User: Which surface does this antibody Fv cover on the molybdopterin synthase sulfur carrier subunit from Planctomycetota?

Target: MKTAVKLFALARQLAGQDEIQVDLPPGATVAQLRSAVSEQYPALAELASRSLFAVDANYATDQTPVPPSAVLACIPPVSGG

Starting binder: VH: QVQLQQPGAELVKPGASVKLSCKASGYTFTEYFMNWVKQRPGQGLEWIGNIETYLGLTNYNERFKSKATLTVDTSSSTAYMQLSSLTSDDSAVYYCARVDDDLLAMDYWGQGTLVTVSA VL: EIVMTQAAPSVPVTPGESVSISCRSSKSLSLLPGYNLLYWFLQRPGQSPQLLIYRASKRASGVPDRFSGSGSGTAFTLRISRVEAEDVGVYYCLQDSLGVLTFGAGTKLELK

Predicted complex (target, then binder):
Amino acid sequence: MKTAVKLFALARQLAGQDEIQVDLPPGATVAQLRSAVSEQYPALAELASRSLFAVDANYATDQTPVPPSAVLACIPPVSGG
Amino acid sequence: QVQLQQPGAELVKPGASVKLSCKASGYTFTEYFMNWVKQRPGQGLEWIGNIETYLGLTNYNERFKSKATLTVDTSSSTAYMQLSSLTSDDSAVYYCARVDDDLLAMDYWGQGTLVTVSA
Amino acid sequence: EIVMTQAAPSVPVTPGESVSISCRSSKSLSLLPGYNLLYWFLQRPGQSPQLLIYRASKRASGVPDRFSGSGSGTAFTLRISRVEAEDVGVYYCLQDSLGVLTFGAGTKLELK
Repeated sequence: MKTAVKLFALARQLAGQDEIQVDLPPGATVAQLRSAVSEQYPALAELASRSLFAVDANYATDQTPVPPSAVLACIPPVSGG
Repeated sequence: QVQLQQPGAELVKPGASVKLSCKASGYTFTEYFMNWVKQRPGQGLEWIGNIETYLGLTNYNERFKSKATLTVDTSSSTAYMQLSSLTSDDSAVYYCARVDDDLLAMDYWGQGTLVTVSA
Repeated sequence: EIVMTQAAPSVPVTPGESVSISCRSSKSLSLLPGYNLLYWFLQRPGQSPQLLIYRASKRASGVPDRFSGSGSGTAFTLRISRVEAEDVGVYYCLQDSLGVLTFGAGTKLELK
């Protein structure tokens, strides 16, 4: 199942695009999302391990489930200074 | 031309709250974070926190978590900071500064709002 | 919490001299090899801060090439060659680690 993930900052720059499509199994967690981003977009692998993810505009933990039709974002550890 | 418009001054009483505005123009407001920075008279710069302007995600300096609340109104391209329970220690200039999404840096700053807390 | 240290609170200078301003962090600011989240700002009297350097060594647009940044990890330097009168003000380093920003205390550049 293809799931959209909005990219910001360094993640957007490394991927060369504002959004990526990731294959996730039904009932996946953010941990599985992180792994899928790393595997399906190798340019993001190192950064994804250090990034936070947001689910429906809330920061998530690796245990947070990814609902169908969730709004997902990858928030690298760079907010900009 | 990128501009961040802030009111020049606010005079407030101890114990009250104030909501400071930062109106953006000349760029895509929902691009990345907006930062807020405090500077007391004759003192250095102190980071308060920031807000990601598309999703509303916030990060706060621990010292300001109970003092400041950051919000945005994307329809008016305006960021807000509410300061609560004001004391004389809150008297300062408060800047907003936007992050350029490519530089990942605060390349444009508002002119600052002078908040004066006076009985 | 990351501590940013600018050991010199002020540096006197004569126009035409070169100066260096130091900044140290309590933890490494390296996000990726060659990618240090360290910034330099100048605040001239009565003005808002101005970005000078990002990523430790990249000059912001419109910043003269007499300003240069160097360093990595925990130790960083801003060098100003051939100081001009308009360079007076307070120089702040800033770190961005995990979305938490910390300014150094500032170093004031003064004409002697």

Model: It covers the target's C-terminal tail, P76 to G81, and the neighbouring surface around F8 to Q13 and E46 to Y59. All structures and binding outcomes here are computed, not measured. Numbering runs sequentially along each chain, with binder residues marked heavy or light and unmarked ones belonging to the target. Each variant is compared with the template, the best design so far.

User: Does the heavy D101R variant retain less affinity than the starting template?

Model: Yes, it is predicted to retain less. The CDR-H3 aspartate forms a salt bridge with R12, and its backbone hydrogen-bonds to Q13. Arginine yields no reliable pose, plausibly because it sets positive charge against R12.

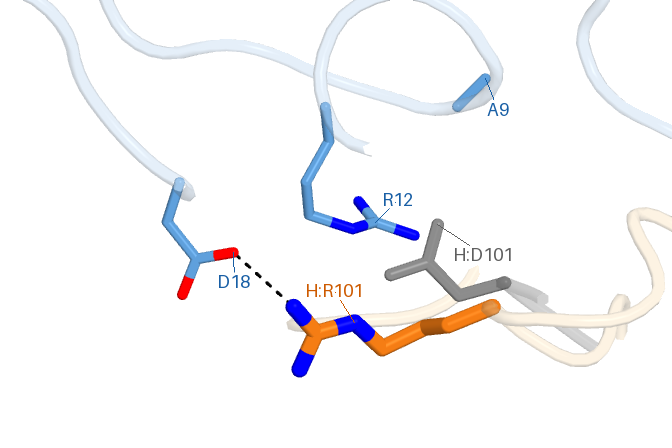
Heavy D101R near target A9, R12 and D18, with the old side chain gray, the new one orange and target residues blue. Here and below, any dashes link polar atoms that lie close in one sampled model; the text goes by what most predictions agree on, which may be fewer bonds.

User: Does light G99F make this a weaker binder?

Model: No, a stronger one in the prediction. The CDR-L3 glycine only grazes P77 and S79, whereas phenylalanine packs against L52, I75, P76 and P77. Covering this hydrophobic patch apparently outweighs light L98 losing its packing on P77. This becomes the template.

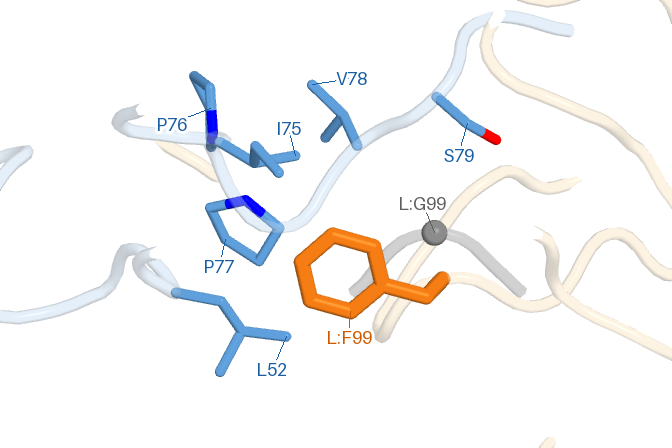
Light G99F near target L52, I75, P76 and P77.

User: Is binding impaired by heavy E31D?

Model: No, predicted binding is preserved. The CDR-H1 glutamate has no stable contact and aspartate merely brushes F8, so little is at stake. The template stays.

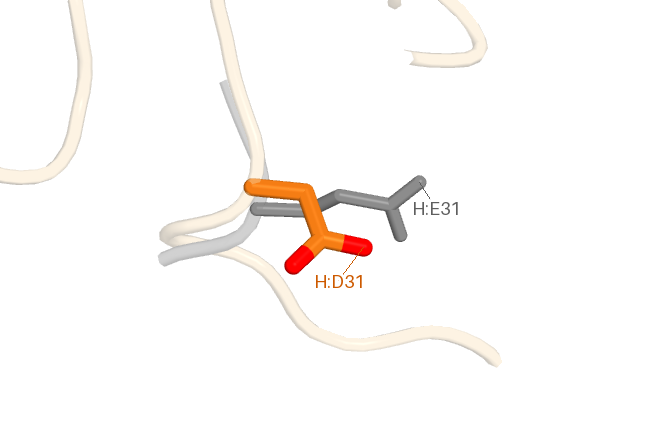
Heavy E31D, with no target residue close enough to draw.

User: With heavy L57P and light L32Y/Y35R, does the variant still hold on as well?

Model: Yes, about as well in the model. In CDR-H2, proline keeps the leucine's contacts with A57 and Y59 but loses A54, N58 and I75. In CDR-L1, light Y32 leaves E46 for L10 and V78, while light R35 trades packing on L10 for a hydrogen bond to Q13. Gains and losses may cancel, and none is carried forward.

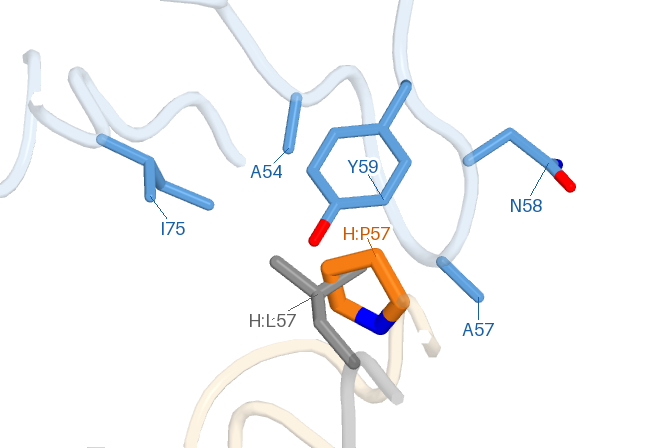
Heavy L57P near target A54, A57, N58, Y59 and I75.

User: Would light D96H strengthen the grip?

Model: No, it is predicted to weaken it. This CDR-L3 aspartate hydrogen-bonds to the backbone of S79 and G80, and histidine bonds to G81 instead. A compact carboxylate probably suits the tail's backbone amides better than a ring does.

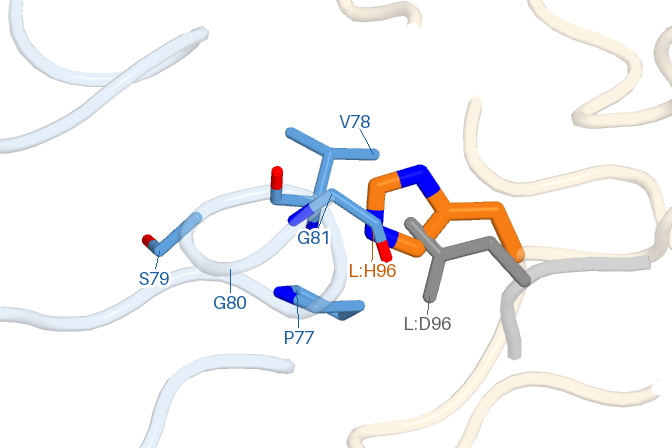
Light D96H beside target P77 to G81.

User: Is heavy F33M/Y54E/L104E neutral for binding?

Model: No, it is computed to be detrimental. Heavy M33 still packs on S79, heavy E54 turns packing on K6 into a salt bridge, and heavy E104 adds hydrogen bonds to L10 and Q13. Heavy Y32 loses contacts with F8, A9 and V78. Burying charge beside A9 and V78 could be costly, but no single substitution can be blamed.

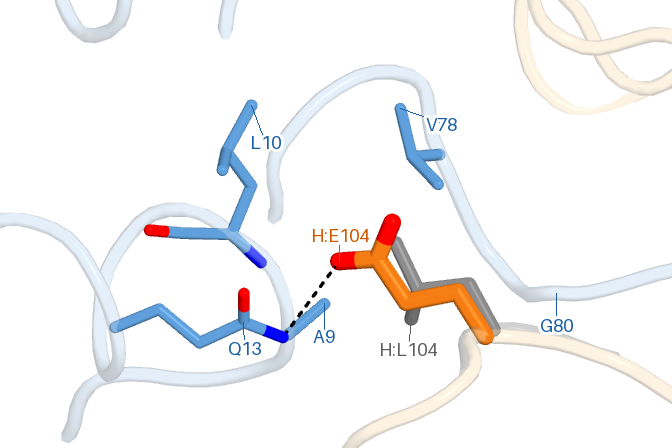
Heavy L104E near target A9, L10, Q13 and V78.

User: Does heavy F33N/L57H/L104R retain less affinity?

Model: Yes, far less by prediction. The original side chains pack on S79, the patch around Y59, and A9 and V78, respectively. With all three made polar, no dependable pose emerges. Lost hydrophobic packing is a plausible cause.

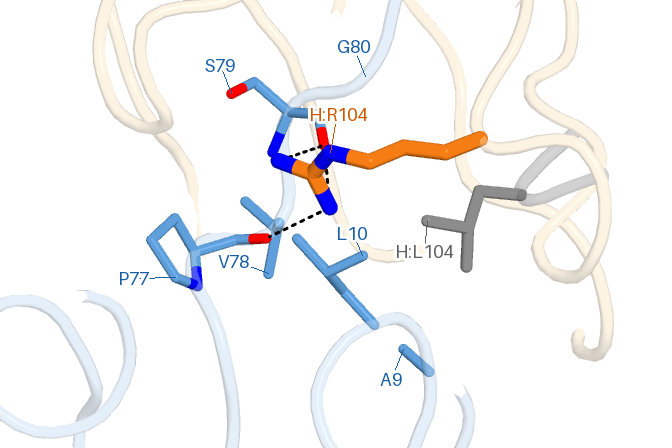
Heavy L104R near target A9, L10 and P77 to G80.

User: Does heavy L104D with light L94Y/F99I make a weaker binder?

Model: Yes, weaker in the model. Heavy D104 gains a hydrogen bond to Q13 but loses A9 and the backbone bond to G81. Light Y94 adds a hydrogen bond to its G81 contact. Light I99 loses the phenylalanine's whole hydrophobic patch, a likely contributor, though not tested alone.

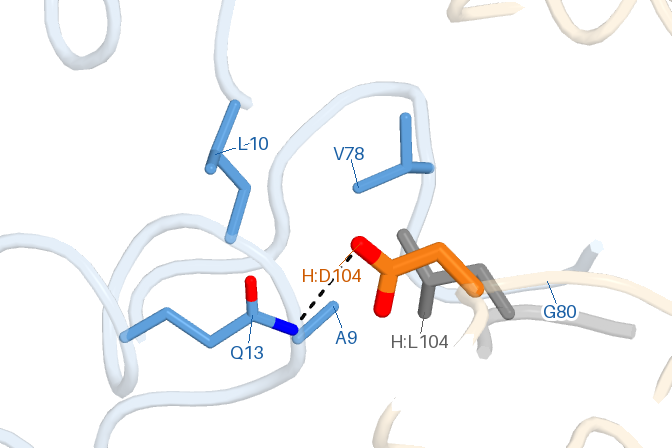
Heavy L104D near target A9, L10, Q13 and V78.

User: Is binding impaired by heavy L104N?

Model: No, it is expected to be preserved. Asparagine still packs on A9 and V78. Its backbone bond to G81 goes, but light D96 gains one there. Heavy Y32 again loses its F8, A9 and V78 contacts, so these seem dispensable. The template keeps leucine.

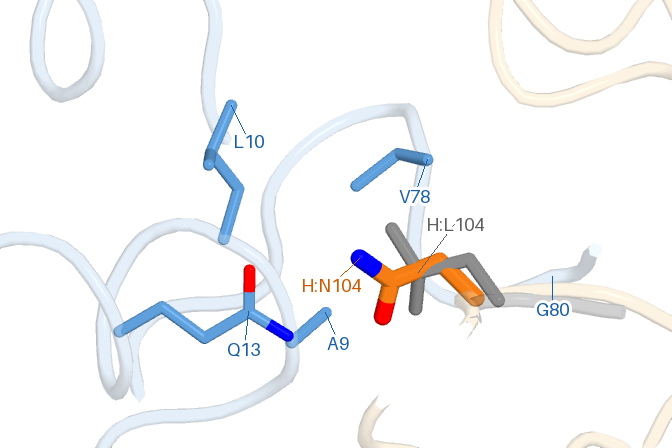
Heavy L104N near target A9, L10, Q13 and V78.

User: Does the heavy Y32S variant still hold on as well?

Model: Yes, and far better in the prediction. The CDR-H1 tyrosine packs on F8, A9 and S79 and hydrogen-bonds to the V78 backbone, while serine makes no lasting contact. Elsewhere, heavy L104 reaches Q13, light D96 bonds to G81 and light F99 reaches S51. Removing the ring may let the target settle more snugly. This becomes the template.

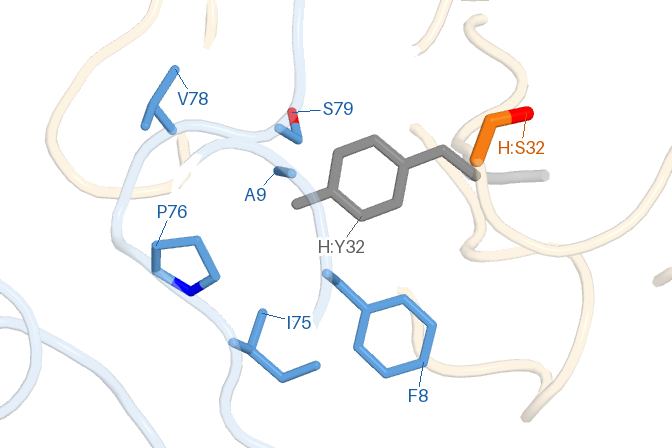
Heavy Y32S near target F8, A9, V78 and S79.

User: Would light D96Y strengthen the grip?

Model: No, the modelled grip weakens. Aspartate now bonds to the backbone of S79, G80 and G81. Tyrosine bonds to P77 and G80 and adds packing on P77, but light Y39 loses its bond to G81. As with histidine, a ring seems to disturb the network holding the tail.

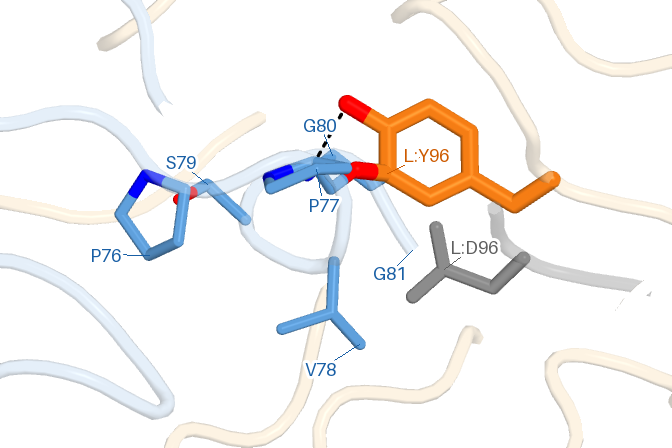
Light D96Y beside target P76 to G81.

User: Is heavy E31D with light L37M/L98S neutral?

Model: No, it is predicted to be beneficial. Where glutamate only grazed R12, heavy D31 forms a salt bridge with K6 and a backbone hydrogen bond to R12. Light M37 keeps the packing on V78, and light S98, like leucine, hardly meets P77. The salt bridge may help, but heavy E31D alone was neutral on an earlier template, so credit stays with the group. All three enter the template.

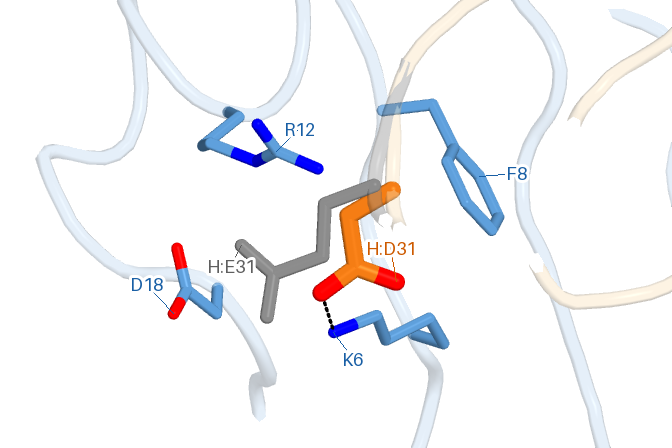
Heavy E31D near target K6, F8, R12 and D18.

User: Does heavy L55R/V99I with light F99V retain less affinity?

Model: Yes, much less is predicted, and the pose changes. Heavy R55 leaves F8 for A43, heavy I99 leaves G80 and just brushes L10, and light V99 abandons the proline patch for R12, Q13 and G16 to D18. Altering three packing residues together may destabilize the original arrangement.

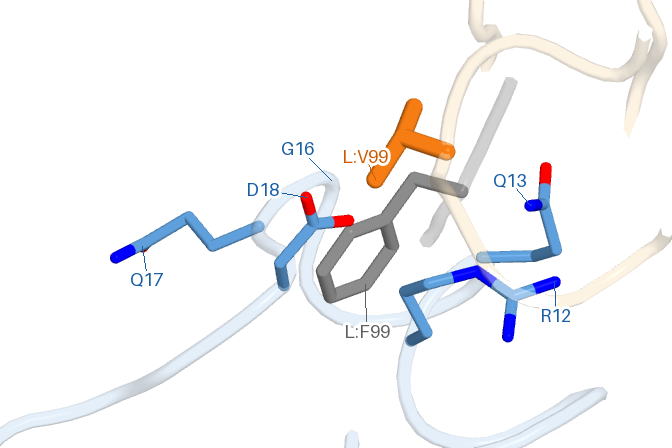
Light F99V near target R12, Q13 and G16 to D18, with the old binder laid onto the new pose.

User: Does light S97I make a weaker binder?

Model: No, computed binding is essentially unchanged. Both side chains only skim P77 and V78, so the added bulk finds little to pack against. Serine stays.

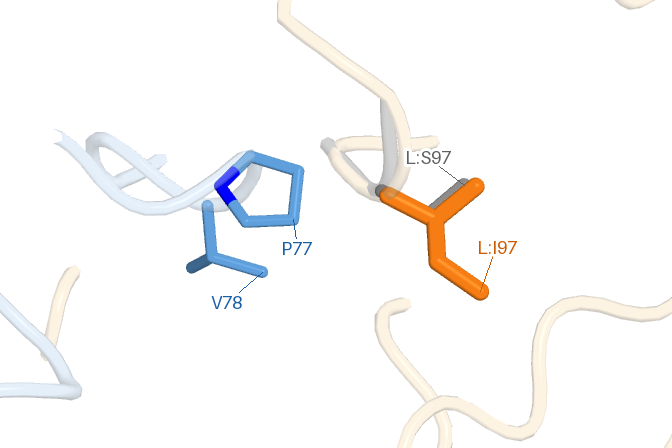
Light S97I near target P77 and V78.

User: Is binding impaired by heavy D31W/D102T with light D96Y?

Model: Yes, predicted binding is impaired. Heavy W31 exchanges the K6 salt bridge for packing on K6 and F8, while heavy T102 keeps the backbone bond to Q13. Light Y96 loses the tail hydrogen bonds and touches only V78. It probably contributes, having already hurt alone.

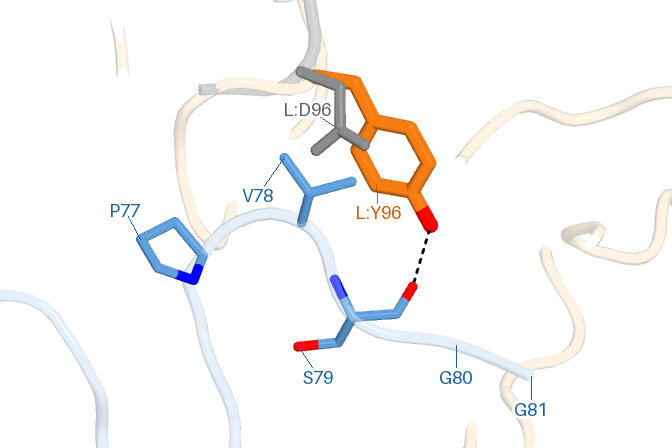
Light D96Y beside target P77 to G81.

User: Does heavy D101E still hold on as well?

Model: Yes, about as well in the model. Glutamate keeps the R12 salt bridge and the backbone bond to Q13, suggesting that charge matters more than length here. The template keeps aspartate.

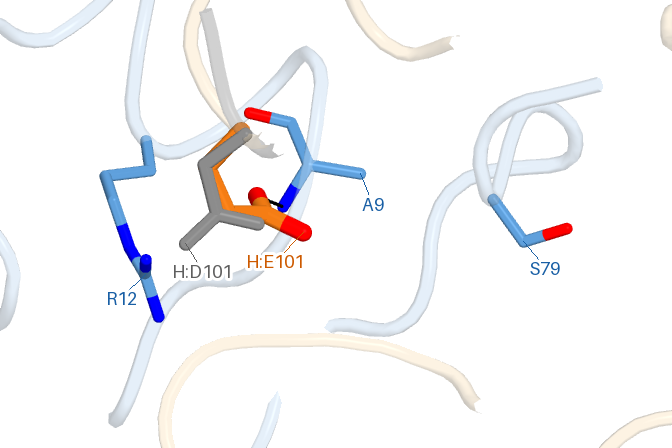
Heavy D101E near target A9, R12 and S79.

User: Which design is best overall, and what does this target want?

Model: The best carries heavy E31D/Y32S and light L37M/L98S/G99F. It has a confidently modelled interface and is predicted to bind far better than the start.

Final binder: VH: QVQLQQPGAELVKPGASVKLSCKASGYTFTDSFMNWVKQRPGQGLEWIGNIETYLGLTNYNERFKSKATLTVDTSSSTAYMQLSSLTSDDSAVYYCARVDDDLLAMDYWGQGTLVTVSA VL: EIVMTQAAPSVPVTPGESVSISCRSSKSLSLLPGYNMLYWFLQRPGQSPQLLIYRASKRASGVPDRFSGSGSGTAFTLRISRVEAEDVGVYYCLQDSSFVLTFGAGTKLELK

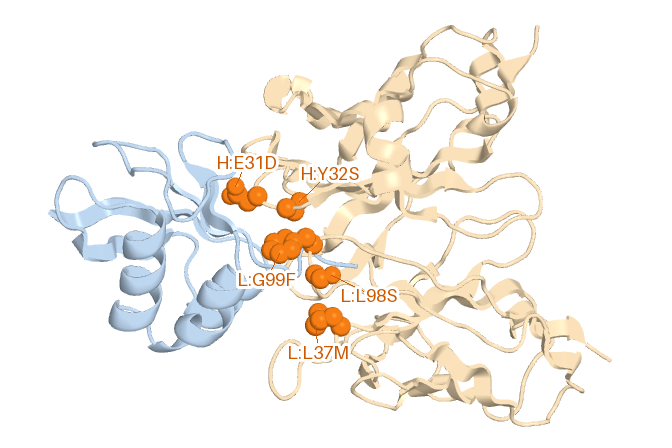
The final complex, with the target pale blue, the binder pale orange and side chains that differ from the start as orange spheres.

The predictions favor enclosing the target's tail, with aspartate at light 96 bonding to its backbone, supported by heavy N50, heavy M106 and light Y39. They favor phenylalanine at light 99 against L52 and the prolines, a small residue at heavy 32, and either acidic residue at heavy 101 facing R12. Aspartate at heavy 31 may help by pairing with K6. At heavy 104, uncharged leucine or asparagine fits against A9 and V78.

They disfavor rings at light 96 and arginine at heavy 101. Charges at heavy 104 and smaller side chains at light 99 also look risky, though they appear only in combined variants.